Side-chain edits in a minibinder against the B3 protein At1g16640

A tyrosine on a beta strand lay at the center of the modelled binding site on At1g16640, a B3 domain-containing protein from Arabidopsis thaliana. With a second tyrosine, a methionine and a proline, it formed a largely nonpolar patch bordered by charged residues.

Target sequence: MADTGEVQFMKPFISEKSSKSLEIPLGFNEYFPAPFPITVDLLDYSGRSWTVRMKKRGEKVFLTVGWENFVKDNNLEDGKYLQFIYDRDRTFYVIIYGHNMCSEYRDFPQVAVEVDDYENGEEEEDGDDQDKHQ

Starting minibinder, 92 residues: MKEEIKKLIKKAREYLKNTKMNEETMKIVRQKYLRPLMDKLVDYDMKLAMAMFFKHRDALFGYDIKKGRKLSPEEFKKKAEEFLKDLEEALN

Co-folded model of the target and the binder:
């Protein structure tokens, strides 16, 4: 049985599509257990967690209620990429990649509050996560 | 799905060929071409999508990760073309 590695997916954050809900890539759906989990927890490296409802419509699966709180609390914006690492149960470990060199620690406790992400050229202010040069 | 990706690659190459790179047009390349390509790719072939992401982060973010600074227009154009070339080859 080749389950020694973590099951995972990656997805660009596209605010037009994913600000209120997140569609899980179609090829990932086979990894969900039976019975299908109604909710999952999203965890980051700092120990924060968000409980989010999962909804299945046909073959598609969505993170729904609660997802918008994750987006807001992490200042997700266009240009970010997300990696979800699944424990095959009810937990996704989430890593957020931005344009700075500290992307794997990007979602450390509110680093985006004071971090110098504005060096990125300051032109993607439309829906920036205000990483925040105020 | 595969054909949609190939069509978008072709459009991205035409844009890069016919458009001078500057801050505005580099943003267009990332937002209108590279990001949608990655979005389609994660539904088509997740292993390829992840490989492309980690190999081509500089193009996807418009940033020289090693040097900690934004790519110049010439650097960006080269890296975007490398992304498109690698992706097209992988789809064959």
């Amino acid at each position: 049985m080749a389950d020694t590695g973590e099951v995972q997916f990656m997805k660009p954050f596209i605010s037009e599509k994913s600000s209120k809900s997140l569609e899980i890539p179609l090829g990932f759906n086979e990894y969900f257990p039976a019975p299908f989990p109604i909710t999952v927890d999203l965890l980051d490296y700092s120990g924060r967690s968000w409980t989010v409802r999962m909804k299945k419509r046909g073959e598609k699966v969505f993170l729904t209620v609660g997802w918008e709180n994750f987006v807001k609390d992490n200042n997700l914006e266009d240009g970010k990429y997300l990696q979800f690492i699944y424990d095959r149960d009810r937990t996704f470990y989430v890593i957020i990649y931005g344009h700075n060199m500290c992307s794997e620690y990007r979602d450390f406790p509110q680093v985006a509050v004071e971090v110098d992400d504005y060096e990125n050229g300051e032109e993607e202010e439309d829906g920036d996560d205000q990483d925040k040069h105020q | 799905m595969k054909e949609e990706i190939k069509k978008l690659i072709k459009k991205a190459r035409e844009y890069l060929k016919n458009t001078k790179m500057n801050e505005e047009t580099m943003k267009i390349v990332r937002q209108k071409y590279l990001r949608p390509l990655m979005d389609k790719l994660v539904d088509y072939d997740m292993k390829l999508a992840m490989a492309m992401f980690f190999k081509h982060r500089d193009a996807l973010f418009g940033y020289d990760i090693k040097k900690g600074r934004k790519l110049s227009p010439e650097e960006f154009k080269k890296k975007a073309e490398e992304f498109l070339k690698d992706l097209e080859e992988a789809l064959n």

All structures and effects described here came from comparing computed models, and none was measured.

The starting binder presented its second and third helices to the site. Its Met38, Phe53, Leu60 and Phe61 gathered around the central tyrosine, Tyr81 of the target. Each step tested an edit against the parent sequence, meaning the best design up to that point.

The first step was R35W, in helix 2, where the binder's arginine lay against target Pro12, Ile14 and Asp78. The edit was predicted to be strongly unfavorable for binding. The variant had no reliable placement on the target. A broad, rigid indole may have been too bulky for a space that a flexible arginine could occupy.

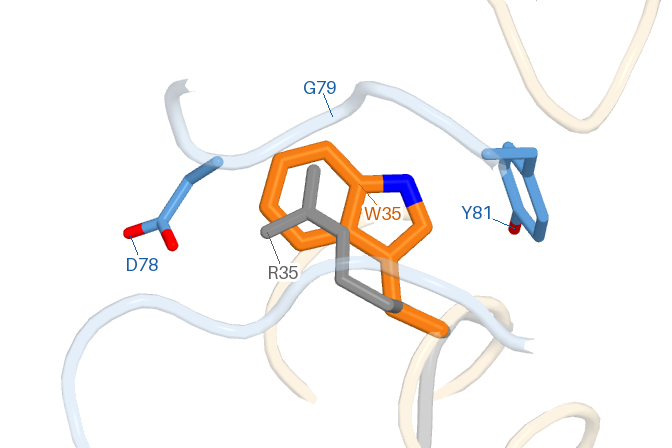
R35W near target Asp78, Gly79 and Tyr81, with the old binder overlaid on the new pose, the old side chain gray, the new one orange and target residues blue. The close-ups each come from a single predicted structure, whose polar contacts are dashed; some don't hold up in repeat predictions, and the text doesn't count them.

L60R replaced a leucine in binder helix 3 that rested on target Tyr81. Predicted target engagement was greatly reduced relative to the parent sequence. No dependable pose emerged, plausibly because a charged group is costly to bury in the nonpolar cluster around that ring.

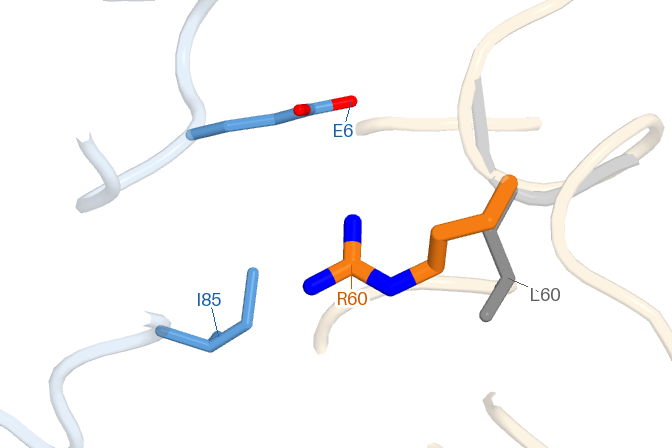
L60R with target Glu6 and Ile85, the old binder superimposed on the new pose.

Y63F removed the hydroxyl from a binder loop tyrosine that touched target His99. The variant's predicted affinity came out far behind that of the parent sequence. The complex could not be modelled with confidence, and the original contacts, which included no hydrogen bond from this hydroxyl, did not explain the loss.

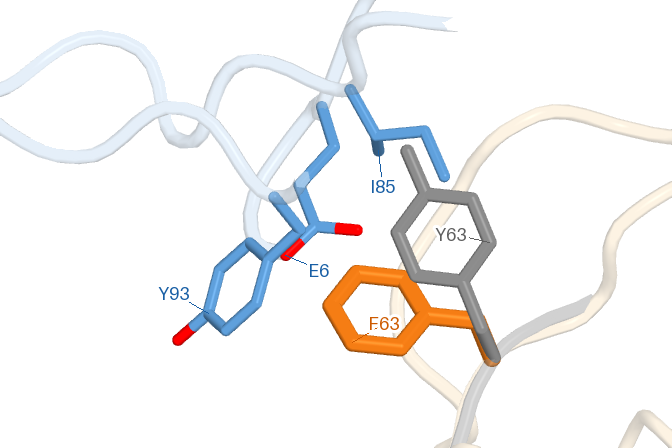
Y63F with target Glu6, Ile85 and Tyr93, the old binder laid over the new pose.

D43Y changed an aspartate in binder helix 2 that hydrogen-bonded to the backbone of target Leu26. The computed effect on binding was highly unfavorable. The binder's position became uncertain, perhaps because a large ring could not fit where the short aspartate had approached the target backbone.

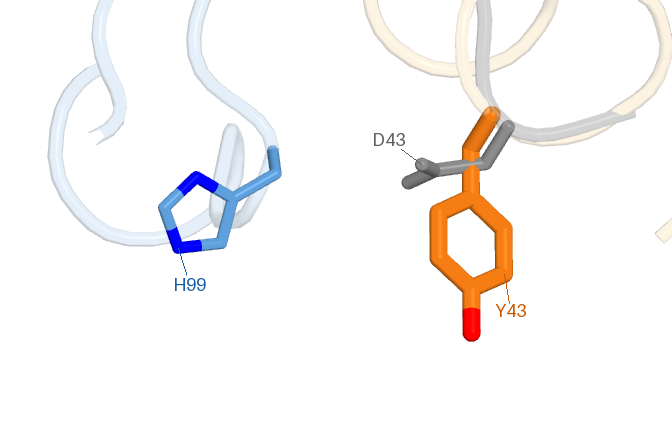
D43Y and target His99, with the old binder overlaid on the new pose.

M50L exchanged a methionine in binder helix 3, in contact with target Gln8, for leucine. Modelled engagement fell far below that of the parent sequence. No trustworthy pose remained. Both side chains are nonpolar, so the likely difficulty was shape, leucine being branched and shorter in reach.

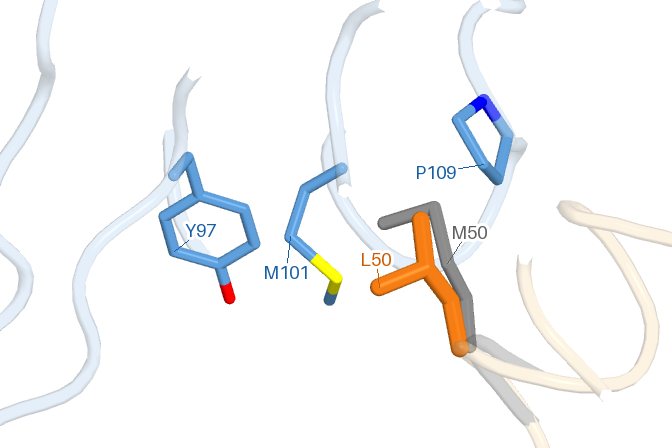
M50L with target Tyr97, Met101 and Pro109, the old binder superimposed on the new pose.

M46P altered another methionine of binder helix 3, which lay on target Phe9, Met10 and Pro25. In predicted affinity, the variant trailed the parent sequence by a wide margin. It found no convincing docking position. Proline lacks methionine's reach and restricts the backbone, so it may have disturbed both packing and helix geometry.

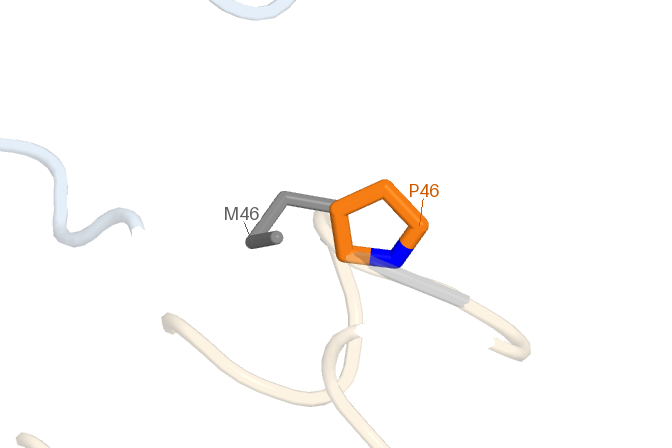
M46P, with the old binder overlaid on the new pose and no target residue close enough to draw.

D39F replaced an aspartate in binder helix 2 that touched target Pro12 and Ile14 and formed a salt bridge with Lys17. The edit had essentially no effect on predicted binding, and the starting design remained the parent sequence. In a shifted pose, the ring lay against target Lys11, Pro12, Ile14 and Lys17. Added nonpolar contact probably offset the lost salt bridge.

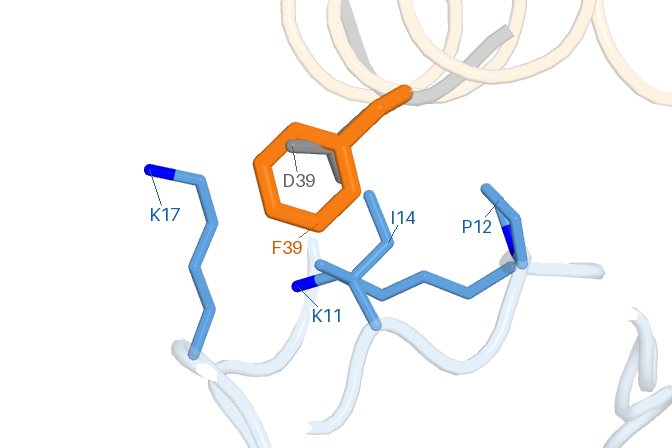
D39F among target Lys11, Pro12, Ile14 and Lys17.

A51K put lysine in place of an alanine in binder helix 3 that had no consistent target contact. Predicted engagement improved, and the variant became the parent sequence. The lysine made no consistent contact either, but the pose moved. Binder Val42 reached target Met10 and Pro25, binder Met46 left target Phe9 and Met10 for Gly27, and binder Asp43 lost its hydrogen bond. The benefit was presumably indirect, and the contacts did not reveal its cause.

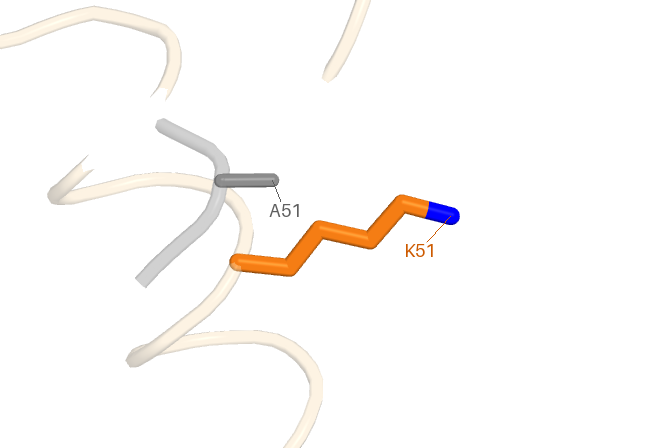
A51K, with no target residue near enough to be shown.

Q31V changed a glutamine in binder helix 2 that also lacked a stable partner on the target. Computed affinity came out behind the parent sequence, and the edit was dropped. Valine gained no partner, binder Arg35 lost its packing on target Asp78, and binder Glu23 and Glu24 came near the target's acidic tail. Repulsion between like charges may have contributed.

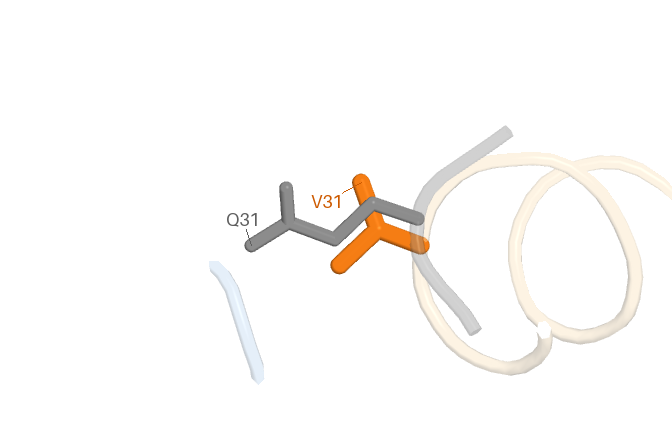
Q31V, with no target residue within drawing range.

F61L replaced a phenylalanine in binder helix 3 that contacted target Tyr81, Tyr97, Gly98 and Met101. The edit was favorable for predicted binding and was carried forward with A51K. Leucine retained only the tyrosine contacts, and as the pose adjusted, binder Met46 regained target Phe9. The smaller side chain probably let the helix settle better against the two rings.

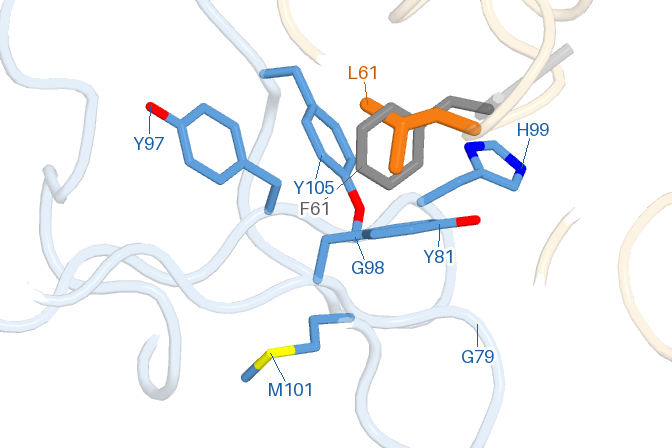
F61L beside target Tyr81, Tyr97, Gly98 and Met101.

L34I altered a leucine in binder helix 2 that only grazed target Tyr81. Modelled engagement was slightly reduced, so the parent sequence stood. Isoleucine touched that ring just as lightly, but the binder shifted, separating its Met46 from target Phe9 and its Leu61 from target Tyr97 while forming contacts elsewhere. Branching nearer the backbone may have nudged the helices out of position.

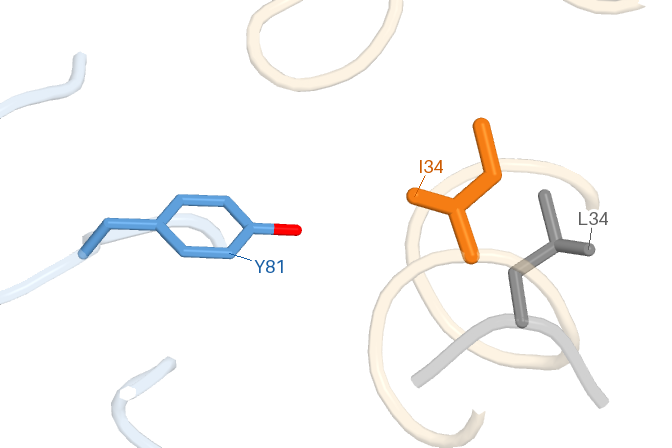
L34I next to target Tyr81.

L61Y placed a tyrosine where the binder's leucine met target Tyr81 and Tyr97. Predicted affinity came out far behind the parent sequence, and leucine stayed. The new ring touched both tyrosines and target Gly98, but in the altered pose binder Val42 lost target Pro25, and binder Met46 lost target Gly27 and Phe28. Together with F61L, this suggested that aromatic bulk here seated the binder less well, and that a hydroxyl added to the difficulty.

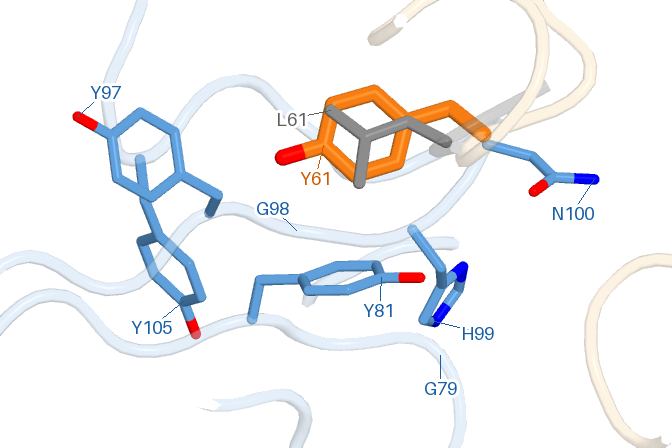
L61Y with target Tyr81, Tyr97, Gly98 and neighboring residues.

R35A truncated the binder arginine, which now lay against target Pro12, Asp78 and Tyr81 and formed a salt bridge with Asp78. The computed effect on binding was favorable, and the edit joined the parent sequence. Alanine merely brushed target Pro12, Ile14 and Tyr81. However, the pose changed so that binder Gln31 reached target Asp78, while binder Asp39 paired with target Lys11 and touched Pro12. Given the result with tryptophan, room for the helix to approach seemed to matter more than arginine's salt bridge.

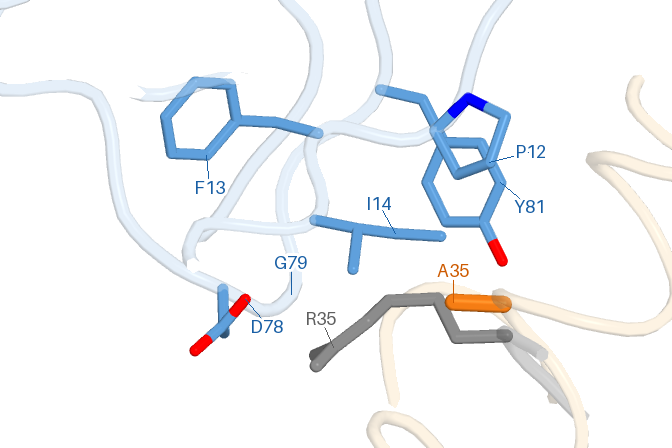
R35A facing target Pro12, Ile14, Asp78 and Tyr81.

Q31V was then tried again, with the binder's glutamine now resting on target Asp78. Predicted engagement improved slightly, and the edit was kept. Valine preserved that contact in a shifted pose. The position had moved into the interface since the earlier attempt, which may explain why a compact side chain now offered a small packing advantage.

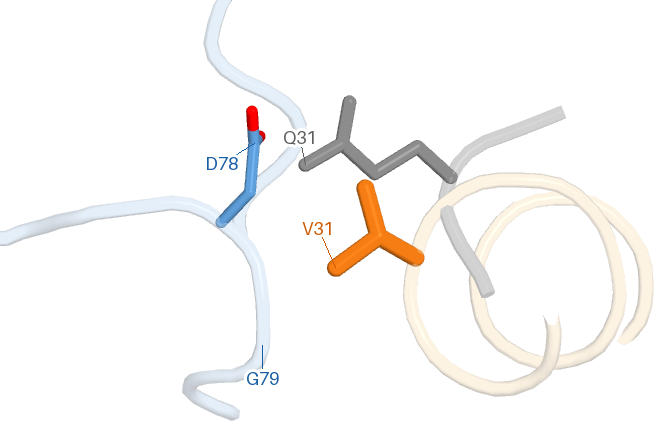
Q31V beside target Asp78 and Gly79.

M46H replaced the binder methionine that by now contacted target Gly27, Phe28 and Tyr31. Predicted affinity came out even with the parent sequence, which was retained. The pose moved, and histidine lay on target Pro25, Gly27 and Phe28. Unlike proline, it could apparently cover this patch about as well as methionine, although the two substitutes were tested in different backgrounds.

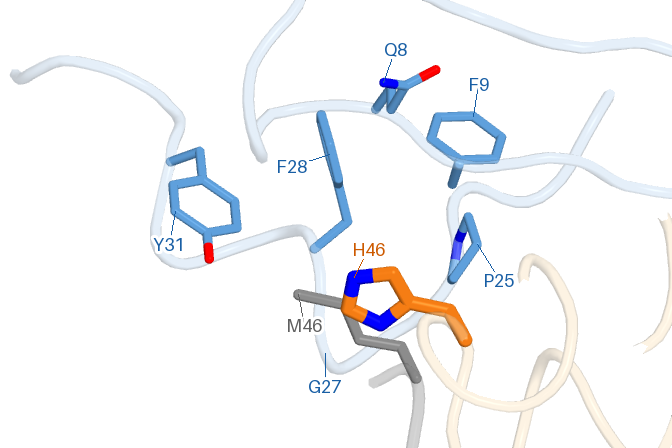
M46H near target Pro25, Gly27, Phe28 and Tyr31.

G68Y added a ring at a binder loop glycine that had only glancing contact with target Tyr105. The edit had no appreciable effect on modelled binding and was not adopted. The tyrosine hydrogen-bonded to target Glu104 and the backbone of Asn100, and leaned on Met101. These gains may have been cancelled by the cost of displacing water or of losing glycine's backbone freedom.

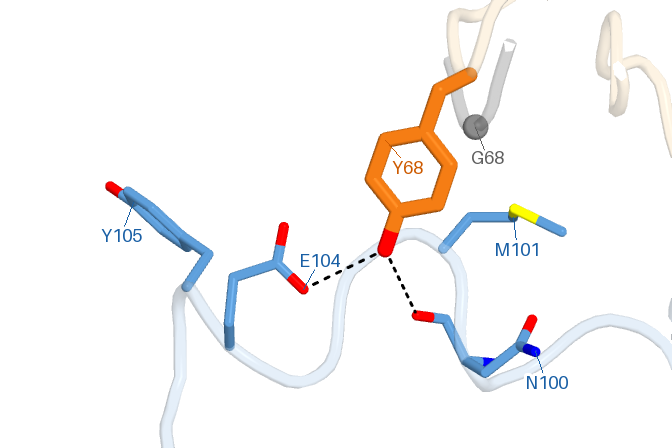
G68Y with target Asn100, Met101, Glu104 and Tyr105.

Y63F was repeated, with the binder's loop tyrosine now against target His99 and Tyr105. Predicted engagement was comparable to that of the parent sequence, so tyrosine stayed. Phenylalanine instead contacted target Met101 in a shifted pose. The hydroxyl thus appeared dispensable here, perhaps because a better seated interface could absorb a change that had unsettled the starting design.

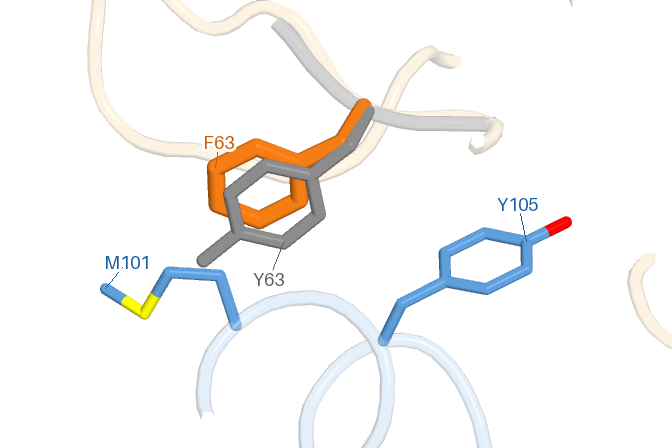
Y63F with target Met101 and Tyr105, the old binder laid over the new pose.

The best design of the series was Q31V+R35A+A51K+F61L. It ranked far above the start in predicted binding, and its interface was modelled with confidence.

Final sequence: MKEEIKKLIKKAREYLKNTKMNEETMKIVRVKYLAPLMDKLVDYDMKLAMKMFFKHRDALLGYDIKKGRKLSPEEFKKKAEEFLKDLEEALN

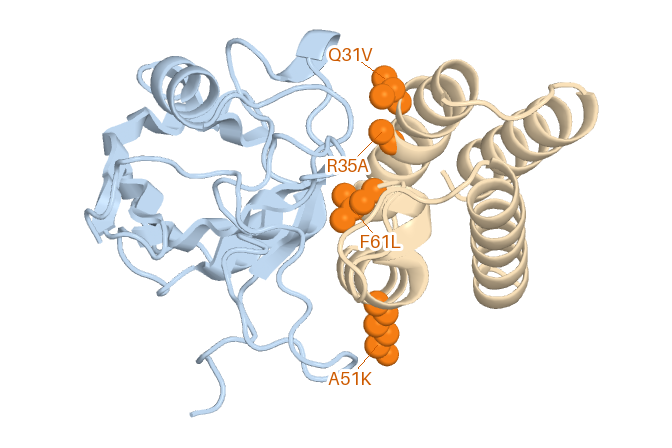
The whole final complex, with the target pale blue, the binder pale orange and the side chains changed by Q31V+R35A+A51K+F61L as orange spheres.

Overall, the predictions favored a nonpolar binder face over the target's strands. Binder Met38, Phe53, Leu60 and Leu61 surrounded target Tyr81, binder Phe54 covered target Gln83 and Tyr97, and binder Met50 extended along target Gln8, Phe9 and Met10. Leucine was preferred to either aromatic residue tried at binder position 61. Nearby, methionine or histidine at binder position 46 suited target Gly27 and Phe28.

Along helix 2, the models favored a small residue at position 35 and, with that in place, slightly preferred valine at 31. Complementary charges lined the edge, where binder Asp39 paired with target Lys11 and Lys17 and binder Lys32 with target Glu16, although phenylalanine at 39 had served equally well in the starting design. The predictions argued against bulky rings at binder positions 35, 43 and 61, arginine at 60, leucine at 50 and proline at 46, with the caution that most of these were tried only in the starting background. They tended to reward side chains that let both helices sit well on the target over those that simply added local contacts.